Student: The target is a bacterial Cro/CI family transcriptional regulator: MKNKSDFKEFIGKHYGTQTRMAKELGITAATINGWIKRNPRGILKYAPEIVKDKNVTASQIVWEVMHHERYLQE

The starting design is a 93-residue minibinder: MDSSEDKFELPKVAKSIAFGNISEEKAKRVEELIKKVDPEDAIIILEAIILDIKALMKKKNLSEENKELLKKKLKFFKKALKETKERYEKENQ

Here is the predicted structure of the unmutated complex.
């Protein structure tokens, strides 16, 4: 279970759907899907906005990104 | 340098300082881990911790003692971030 990533669940927990997240951040759902499938570090540009509006820390966002990167490289 | 374990350990120790107490042992551990983690990863981790400390400082019922403690934590991590960015710039010049 160490190599399993909860990045998608993290997005769902705080935004409900990728479409909702895209609307709230002013980006496309395709952009968020790209973070999930290829480059999770893309979310980091939006970390200040996410932590302002949601009950989550920037440290948690980074943790989710780094674990998802490890998952994608396996 | 084996950054995979250090890359996940650094944020754990940094969070323990930011959201818990700072000690000389924890501070030394952070400084050691920063040197073992790729500078690009360390910068990301340190920037996140600084953002979290700043958020804690904005809470309304913050005692003067806790405010001063958070200022000390912020100064520690800002210094660490500055030094890490300087190493990163040298490696890319």
């Amino acid at each position: 279970m160490k190599n399993k990533s909860d990045f998608k669940e993290f997005i769902g927990k705080h935004y409900g759907t990728q479409t909702r997240m895209a609307k709230e951040l002013g980006i496309t759902a395709a952009t968020i899907n790209g973070w999930i499938k290829r480059n999770p570090r893309g979310i980091l540009k939006y970390a200040p906005e996410i932590v302002k509006d949601k009950n989550v820390t920037a440290s948690q966002i980074v943790w989710e990104v780094m674990h998802h990167e490890r998952y994608l490289q396996e | 340098m084996d950054s995979s374990e250090d890359k996940f350990e650094l944020p754990k120790v940094a969070k323990s300082i930011a959201f818990g107490n700072i000690s000389e042992e924890k501070a030394k551990r952070v400084e050691e881990l920063i040197k073992k983690v790729d500078p690009e990863d360390a910068i990301i981790i340190l920037e996140a911790i600084i953002l979290d400390i700043k958020a804690l400082m904005k809470k309304k019922n913050l005692s003067e003692e806790n405010k001063e403690l958070l200022k000390k934590k912020l100064k520690f991590f800002k210094k660490a971030l500055k030094e890490t960015k300087e190493r990163y710039e040298k490696e890319n010049q």

How does it sit?

Tutor: Every structure and binding outcome here is a prediction from modeling, not a measurement. The binder's first helix lays F8, P11 and K12 against the target's W63, with K7, K15 and F19 touching nearby. Its third helix sets I44, I45, A48 and L51 on a largely nonpolar patch including the target's L44, A58, V62 and M66, flanked by binder D41 and D52. This design is our first baseline.

Student: What's the likely effect of F to Y at position 8, D to N at 41, A to W at 48 and L to D at 51?

Tutor: Likely a large loss in binding, with no reliable pose. Binder A48 sits against the target's A58 and V62, where tryptophan may not fit, and aspartate brings charge to the target's nonpolar P48 and V51. Neither substitution is tested alone.

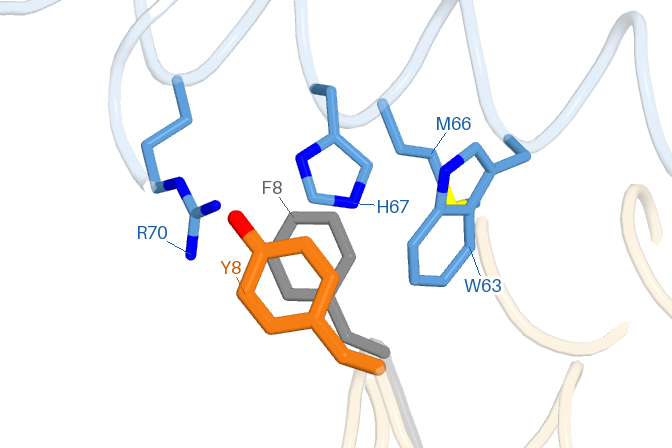
F to Y at position 8, overlaid on the baseline pose near target W63, M66, H67 and R70, with the old side chain gray, the new orange and the target's residues blue. In every panel, a dashed line is a polar contact in that particular model; the discussion ignores those that don't recur across predictions.

Student: Do D to I at position 41 and D to L at 52 reduce predicted binding?

Tutor: Yes, sharply, the prediction says, and the pose becomes uncertain. Binder D41 forms a salt bridge with target R41, while D52 hydrogen-bonds to target S59 and the backbone of A58 and S59. Hydrocarbon side chains can do neither.

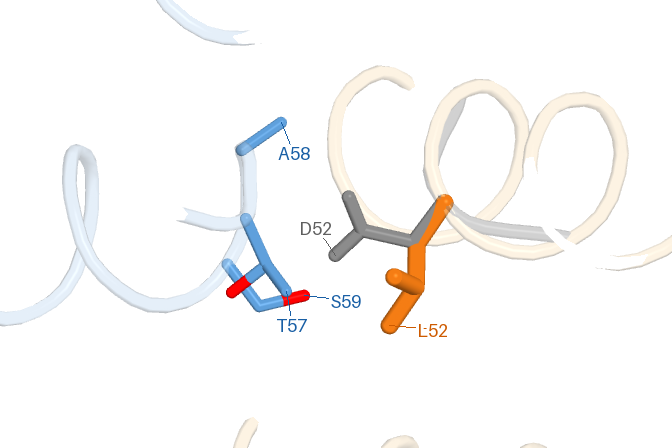
D to L at position 52, overlaid on the baseline pose beside target T57, A58 and S59.

Student: Is weaker binding predicted from F to W at position 19, D to S at 41, I to Y at 45 and D to R at 52?

Tutor: Yes, much weaker binding is predicted, without a trustworthy pose. Target A58 and S59 begin a helix, where exposed backbone NH groups suit an acceptor like aspartate. Arginine is a long, positive donor, so it plausibly contributes to the loss.

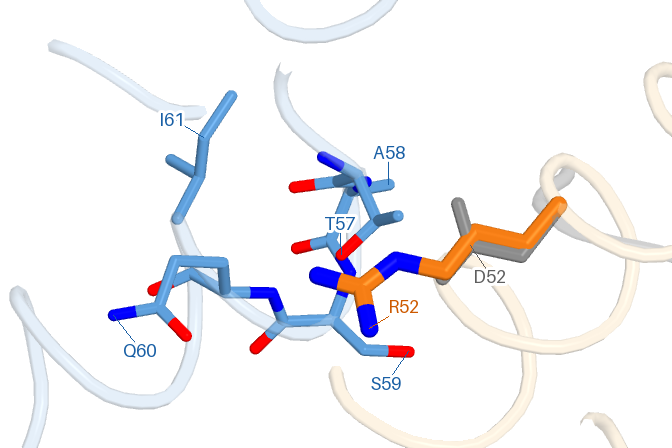
D to R at position 52, overlaid on the baseline pose near target T57 through I61.

Student: Should K to M at position 12, F to V at 19, A to S at 48 and D to L at 52 keep, gain or lose binding?

Tutor: They are likely to lose much of it, and no dependable pose emerges. Binder D52's hydrogen bonds are again sacrificed, while serine brings a polar group toward the target's A58 and V62.

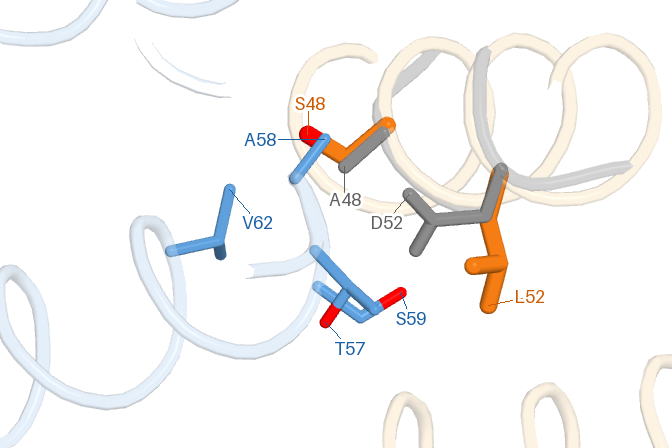
D to L at position 52 and A to S at 48, overlaid on the baseline pose by target T57, A58, S59 and V62.

Student: Is K to A at position 7 with N to T at 66 an upgrade?

Tutor: No, a predicted downgrade. Binder K7 rests on target M66 and pairs with E69, despite nearby positive R41. Alanine only grazes M66, which may explain the loss, since binder position 66 stays off the interface.

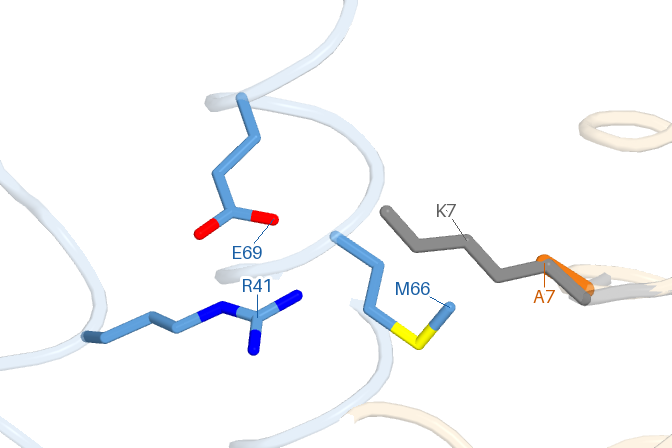
K to A at position 7, with target R41, M66 and E69.

Student: What's the likely effect of F to T at position 8 and E to Q at 40?

Tutor: Likely a loss in binding. Threonine hydrogen-bonds to target R70 but lacks the ring's packing on W63, and glutamine gives up a faint contact with target R41. Binder S4 and E5 reach R70, while K15, I44 and L51 each lose a contact, suggesting a shifted fit.

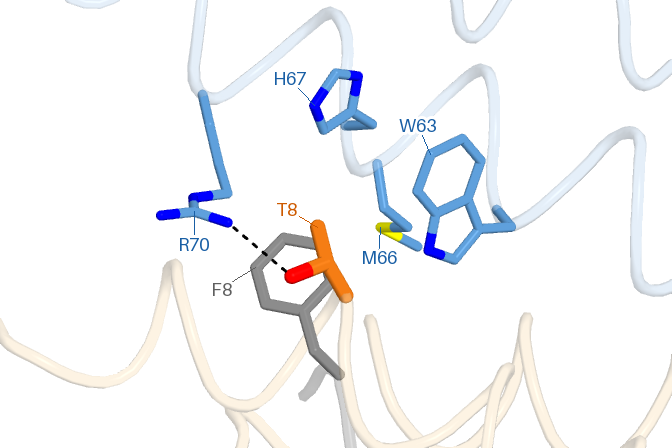
F to T at position 8, with target W63, M66, H67 and R70.

Student: Do F to L at position 8, A to G at 48, I to V at 49 and D to Q at 52 reduce predicted binding?

Tutor: Yes, greatly in the model, which cannot place the binder with confidence. Glutamine is longer than aspartate and uncharged, so it may miss the target's A58 and S59 backbone. Glycine removes a packing methyl and can loosen a helix.

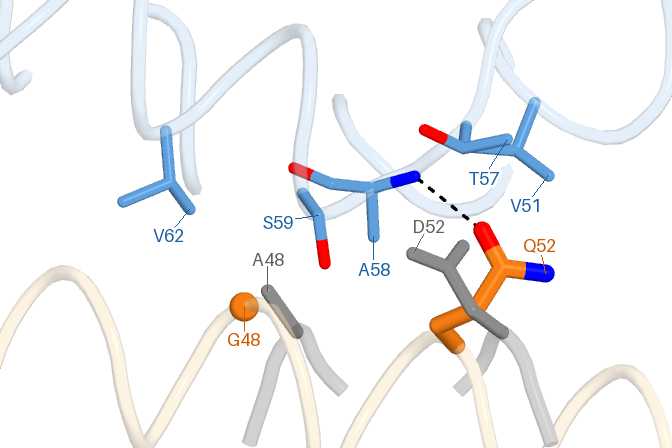
D to Q at position 52 and A to G at 48, with target V51, T57, A58, S59 and V62.

Student: Is weaker binding expected from K to M at position 12, K to L at 15, D to Y at 41 and D to L at 52?

Tutor: Yes, far weaker binding is expected, with the pose unresolved. All four trade charge for hydrophobic surface, which apparently cannot replace polar contacts such as those of binder D52.

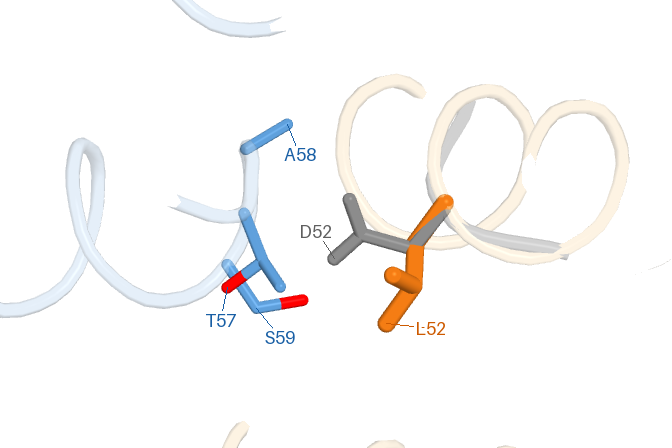
D to L at position 52, overlaid on the baseline pose at target T57, A58 and S59.

Student: Should D to N at position 41, I to L at 44, I to F at 49 and D to S at 52 keep, gain or lose binding?

Tutor: They are likely to lose heavily, leaving no credible pose. Serine can hydrogen-bond, but may be too short to stand in for binder D52. Leucine also reshapes the side chain facing the target's R41, L44 and V62.

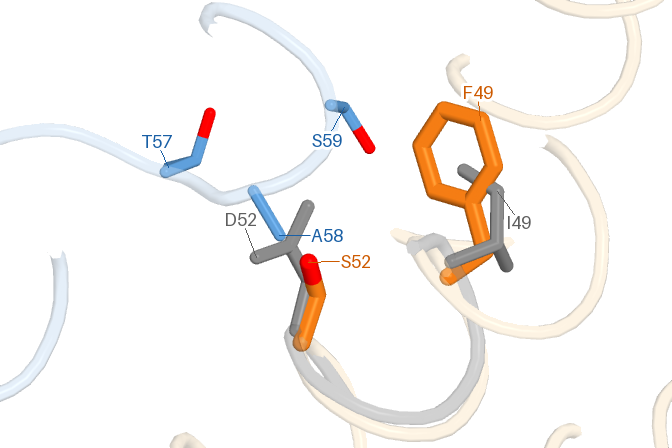
D to S at position 52 and I to F at 49, overlaid on the baseline pose near target T57, A58 and S59.

Student: Is it an upgrade to change F to D at position 8, F to L at 19, E to D at 40 and A to F at 48?

Tutor: No, a large predicted downgrade. Binder D8 pairs with target R70 but abandons the ring's packing, and L19 no longer reaches target T57. Binder F48 touches more residues than alanine, yet K15 and L51 lose contacts, so its bulk may wedge the partners apart.

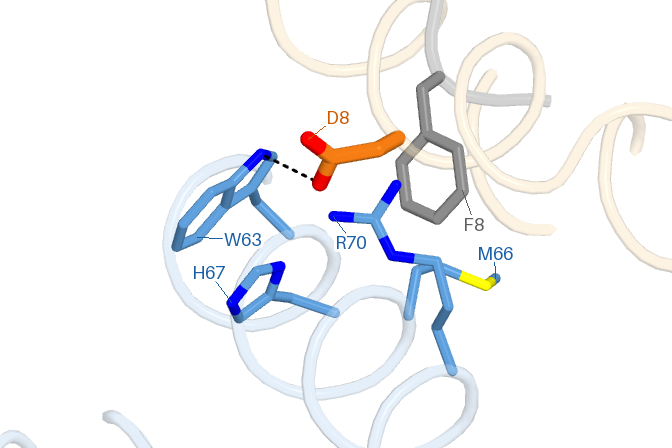
F to D at position 8, with target W63, M66, H67 and R70.

Student: What's the likely effect of F to K at position 8, K to R at 12, E to D at 40 and I to T at 49?

Tutor: Likely no real change. Binder positions 8 and 12 both leave target W63, and K8 sits near positive R70, while binder D40 gains a backbone hydrogen bond with target R41. The contacts don't explain why predicted binding holds, but F8 appears dispensable in this combination. The baseline stays.

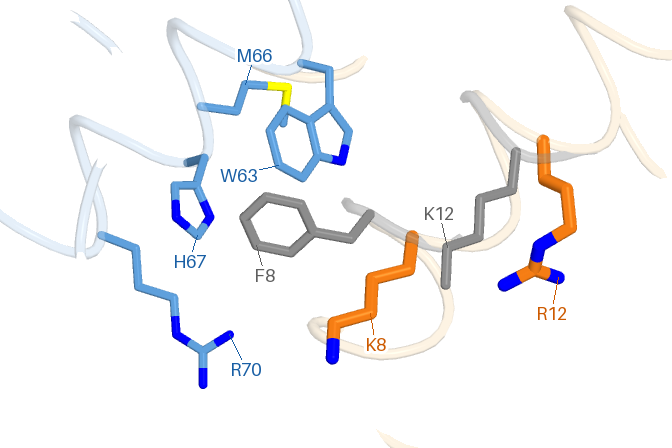
F to K at position 8 and K to R at 12, with target W63, M66, H67 and R70.

Student: Do K to R at position 15 and D to P at 41 reduce predicted binding?

Tutor: No, they increase predicted binding, and both enter the baseline. Binder K15 merely rests on target S59, whereas arginine adds hydrogen bonds to T57 and S59, plausibly because its broad tip can serve both. Proline surrenders the salt bridge with target R41, so that pairing is not essential. Binder K7 loses its pairing with target E69 but also its repulsive closeness to R41.

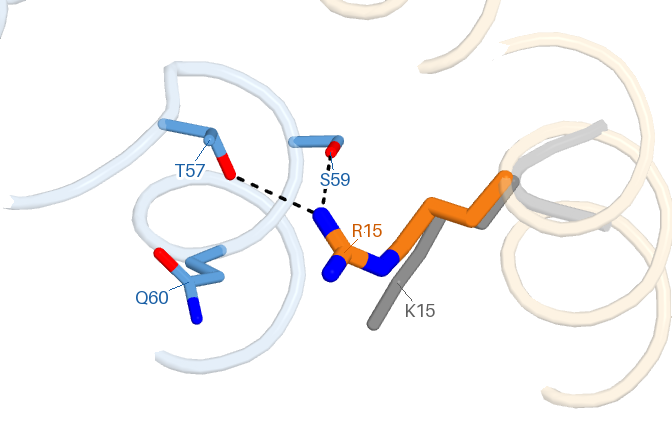
K to R at position 15, with target T57, S59 and Q60.

Student: Is weaker binding predicted from F to A at position 8, E to F at 40, I to V at 49 and D to E at 52?

Tutor: Yes, far weaker binding is predicted, with no convincing pose. Glutamate keeps binder D52's charge but adds length, hinting that reach matters. However, F8's ring also goes, as does the salt bridge binder E40 now makes with target R41.

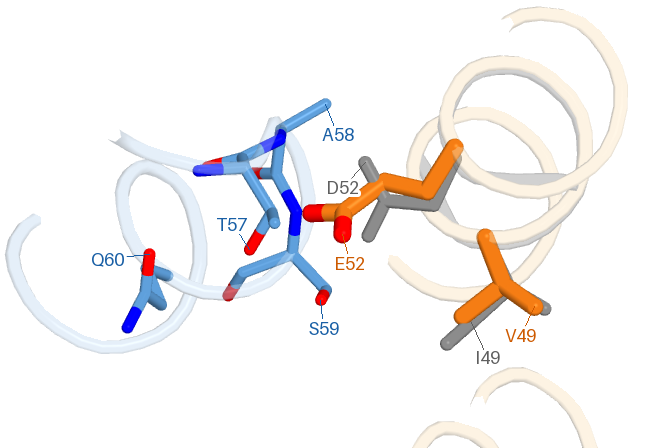
D to E at position 52 and I to V at 49, overlaid on the baseline pose near target T57 through Q60.

Student: Should S to E at position 4, P to L at 11, P to M at 41 and L to M at 51 keep, gain or lose binding?

Tutor: They are likely to gain it, and all four join the baseline. Binder L11 adds target S59 to its W63 and M66 contacts, M41 reaches M66, and M51 touches target P48 as well as A58. Binder E4 only brushes target R70, though E5 now pairs with it. Fuller nonpolar packing and losing two helix prolines could both help.

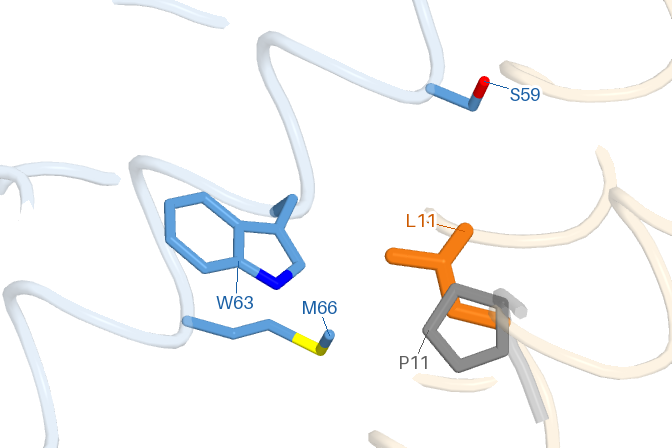
P to L at position 11, with target S59, W63 and M66.

Student: Is it an upgrade to change E to P at position 4, K to H at 7, F to R at 8 and A to P at 48?

Tutor: No, a predicted downgrade. Binder R8 touches target W63 but gives up M66, H67 and R70, and H7 hardly reaches M66. Proline at 48 may distort the third helix, consistent with binder I44 leaving target V62.

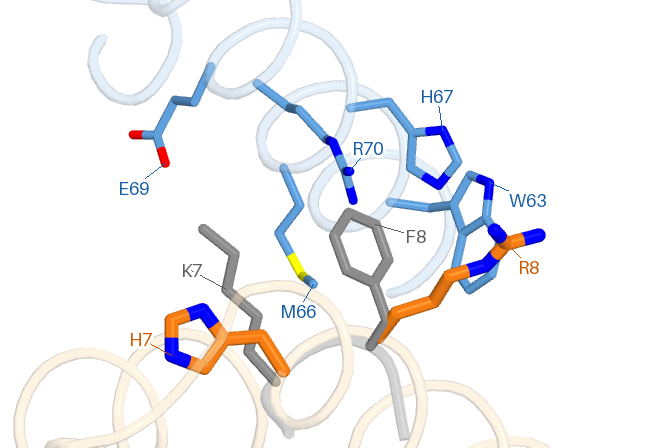
F to R at position 8 and K to H at 7, with target W63, M66, H67, E69 and R70.

Student: What's the likely effect of F to L at position 8, L to I at 11, M to E at 41 and M to E at 51?

Tutor: Likely a loss in binding. Binder L8 and I11 still pack on target W63 and M66. Binder E41 pairs with target R41, but E40 loses that partner, and the new charge lies near the target's negative E69. Binder E51 leaves target P48 and scarcely meets A58, suggesting that patch prefers nonpolar company.

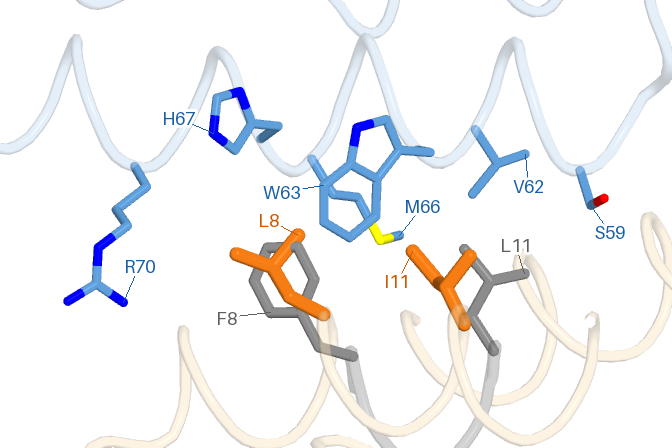
F to L at position 8 and L to I at 11, with target S59, V62, W63, M66, H67 and R70.

Student: Do E to W at position 4, D to A at 6, E to K at 25 and P to A at 39 reduce predicted binding?

Tutor: No, predicted binding increases, and all four are carried forward. Where glutamate skims target R70, tryptophan lies across M66, E69, R70 and Q73 and hydrogen-bonds to Q73. That broad contact probably outweighs binder E5 leaving R70 and K7 leaving M66. The other substitutions make no lasting target contact but could help indirectly.

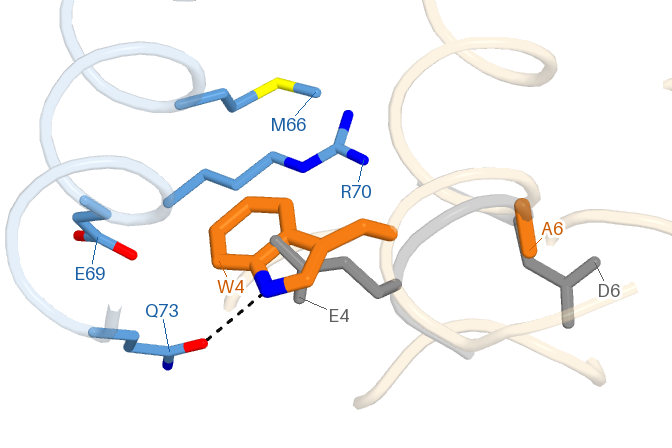
E to W at position 4 and D to A at 6, with target M66, E69, R70 and Q73.

Student: Is weaker binding expected from F to Y at position 8, L to A at 11, R to E at 15 and A to L at 48?

Tutor: Yes, much weaker binding is expected, with no settled pose. Alanine offers less to target W63 and M66, glutamate cannot donate arginine's hydrogen bonds to T57 and S59, and leucine may crowd A58 and V62.

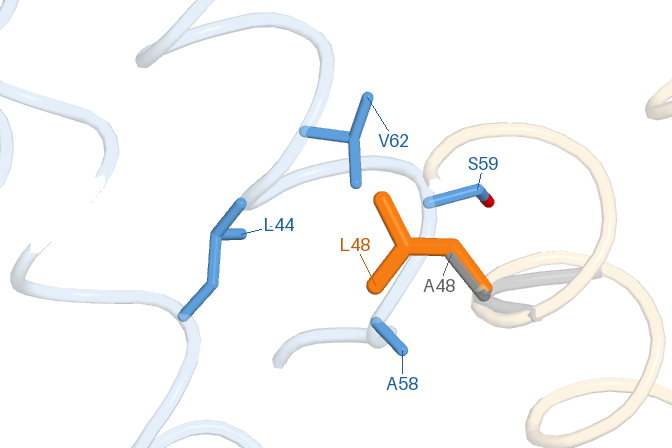
A to L at position 48, overlaid on the baseline pose by target L44, A58, S59 and V62.

Student: Which design is best overall?

Tutor: The baseline carrying W4, A6, L11, R15, K25, A39, M41 and M51, which has a confidently modeled interface and far better predicted binding than the start: MDSWEAKFELLKVARSIAFGNISEKKAKRVEELIKKVDAEMAIIILEAIIMDIKALMKKKNLSEENKELLKKKLKFFKKALKETKERYEKENQ

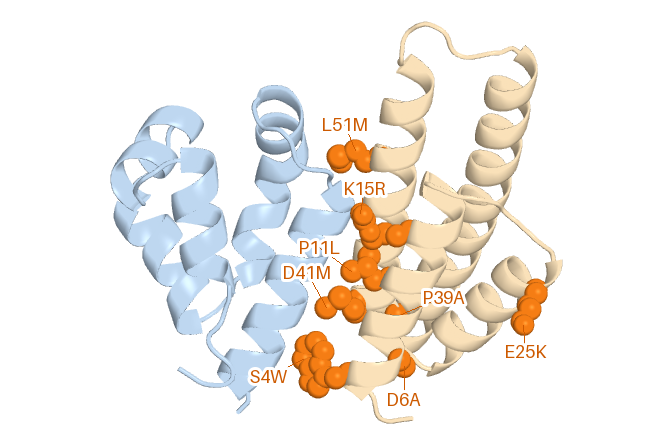
The final complex, with the target pale blue, the binder pale orange and side chains differing from the start as orange spheres.

Student: What does this target want from a binder?

Tutor: The predictions favor polar partners for the target's T57 to S59 stretch: aspartate at binder position 52 and arginine at 15. Along the target's helix they favor nonpolar packing from binder W4, F8, L11, M41, I44 and I45, though position 8 has some latitude. Binder A48 and M51 suit the patch around target A58, and E40 supplies a negative charge for target R41.

They disfavor replacing binder D52 or A48, since every design doing so fares worse, and likewise an acid at position 51. Because substitutions always come in groups, these preferences remain inferences.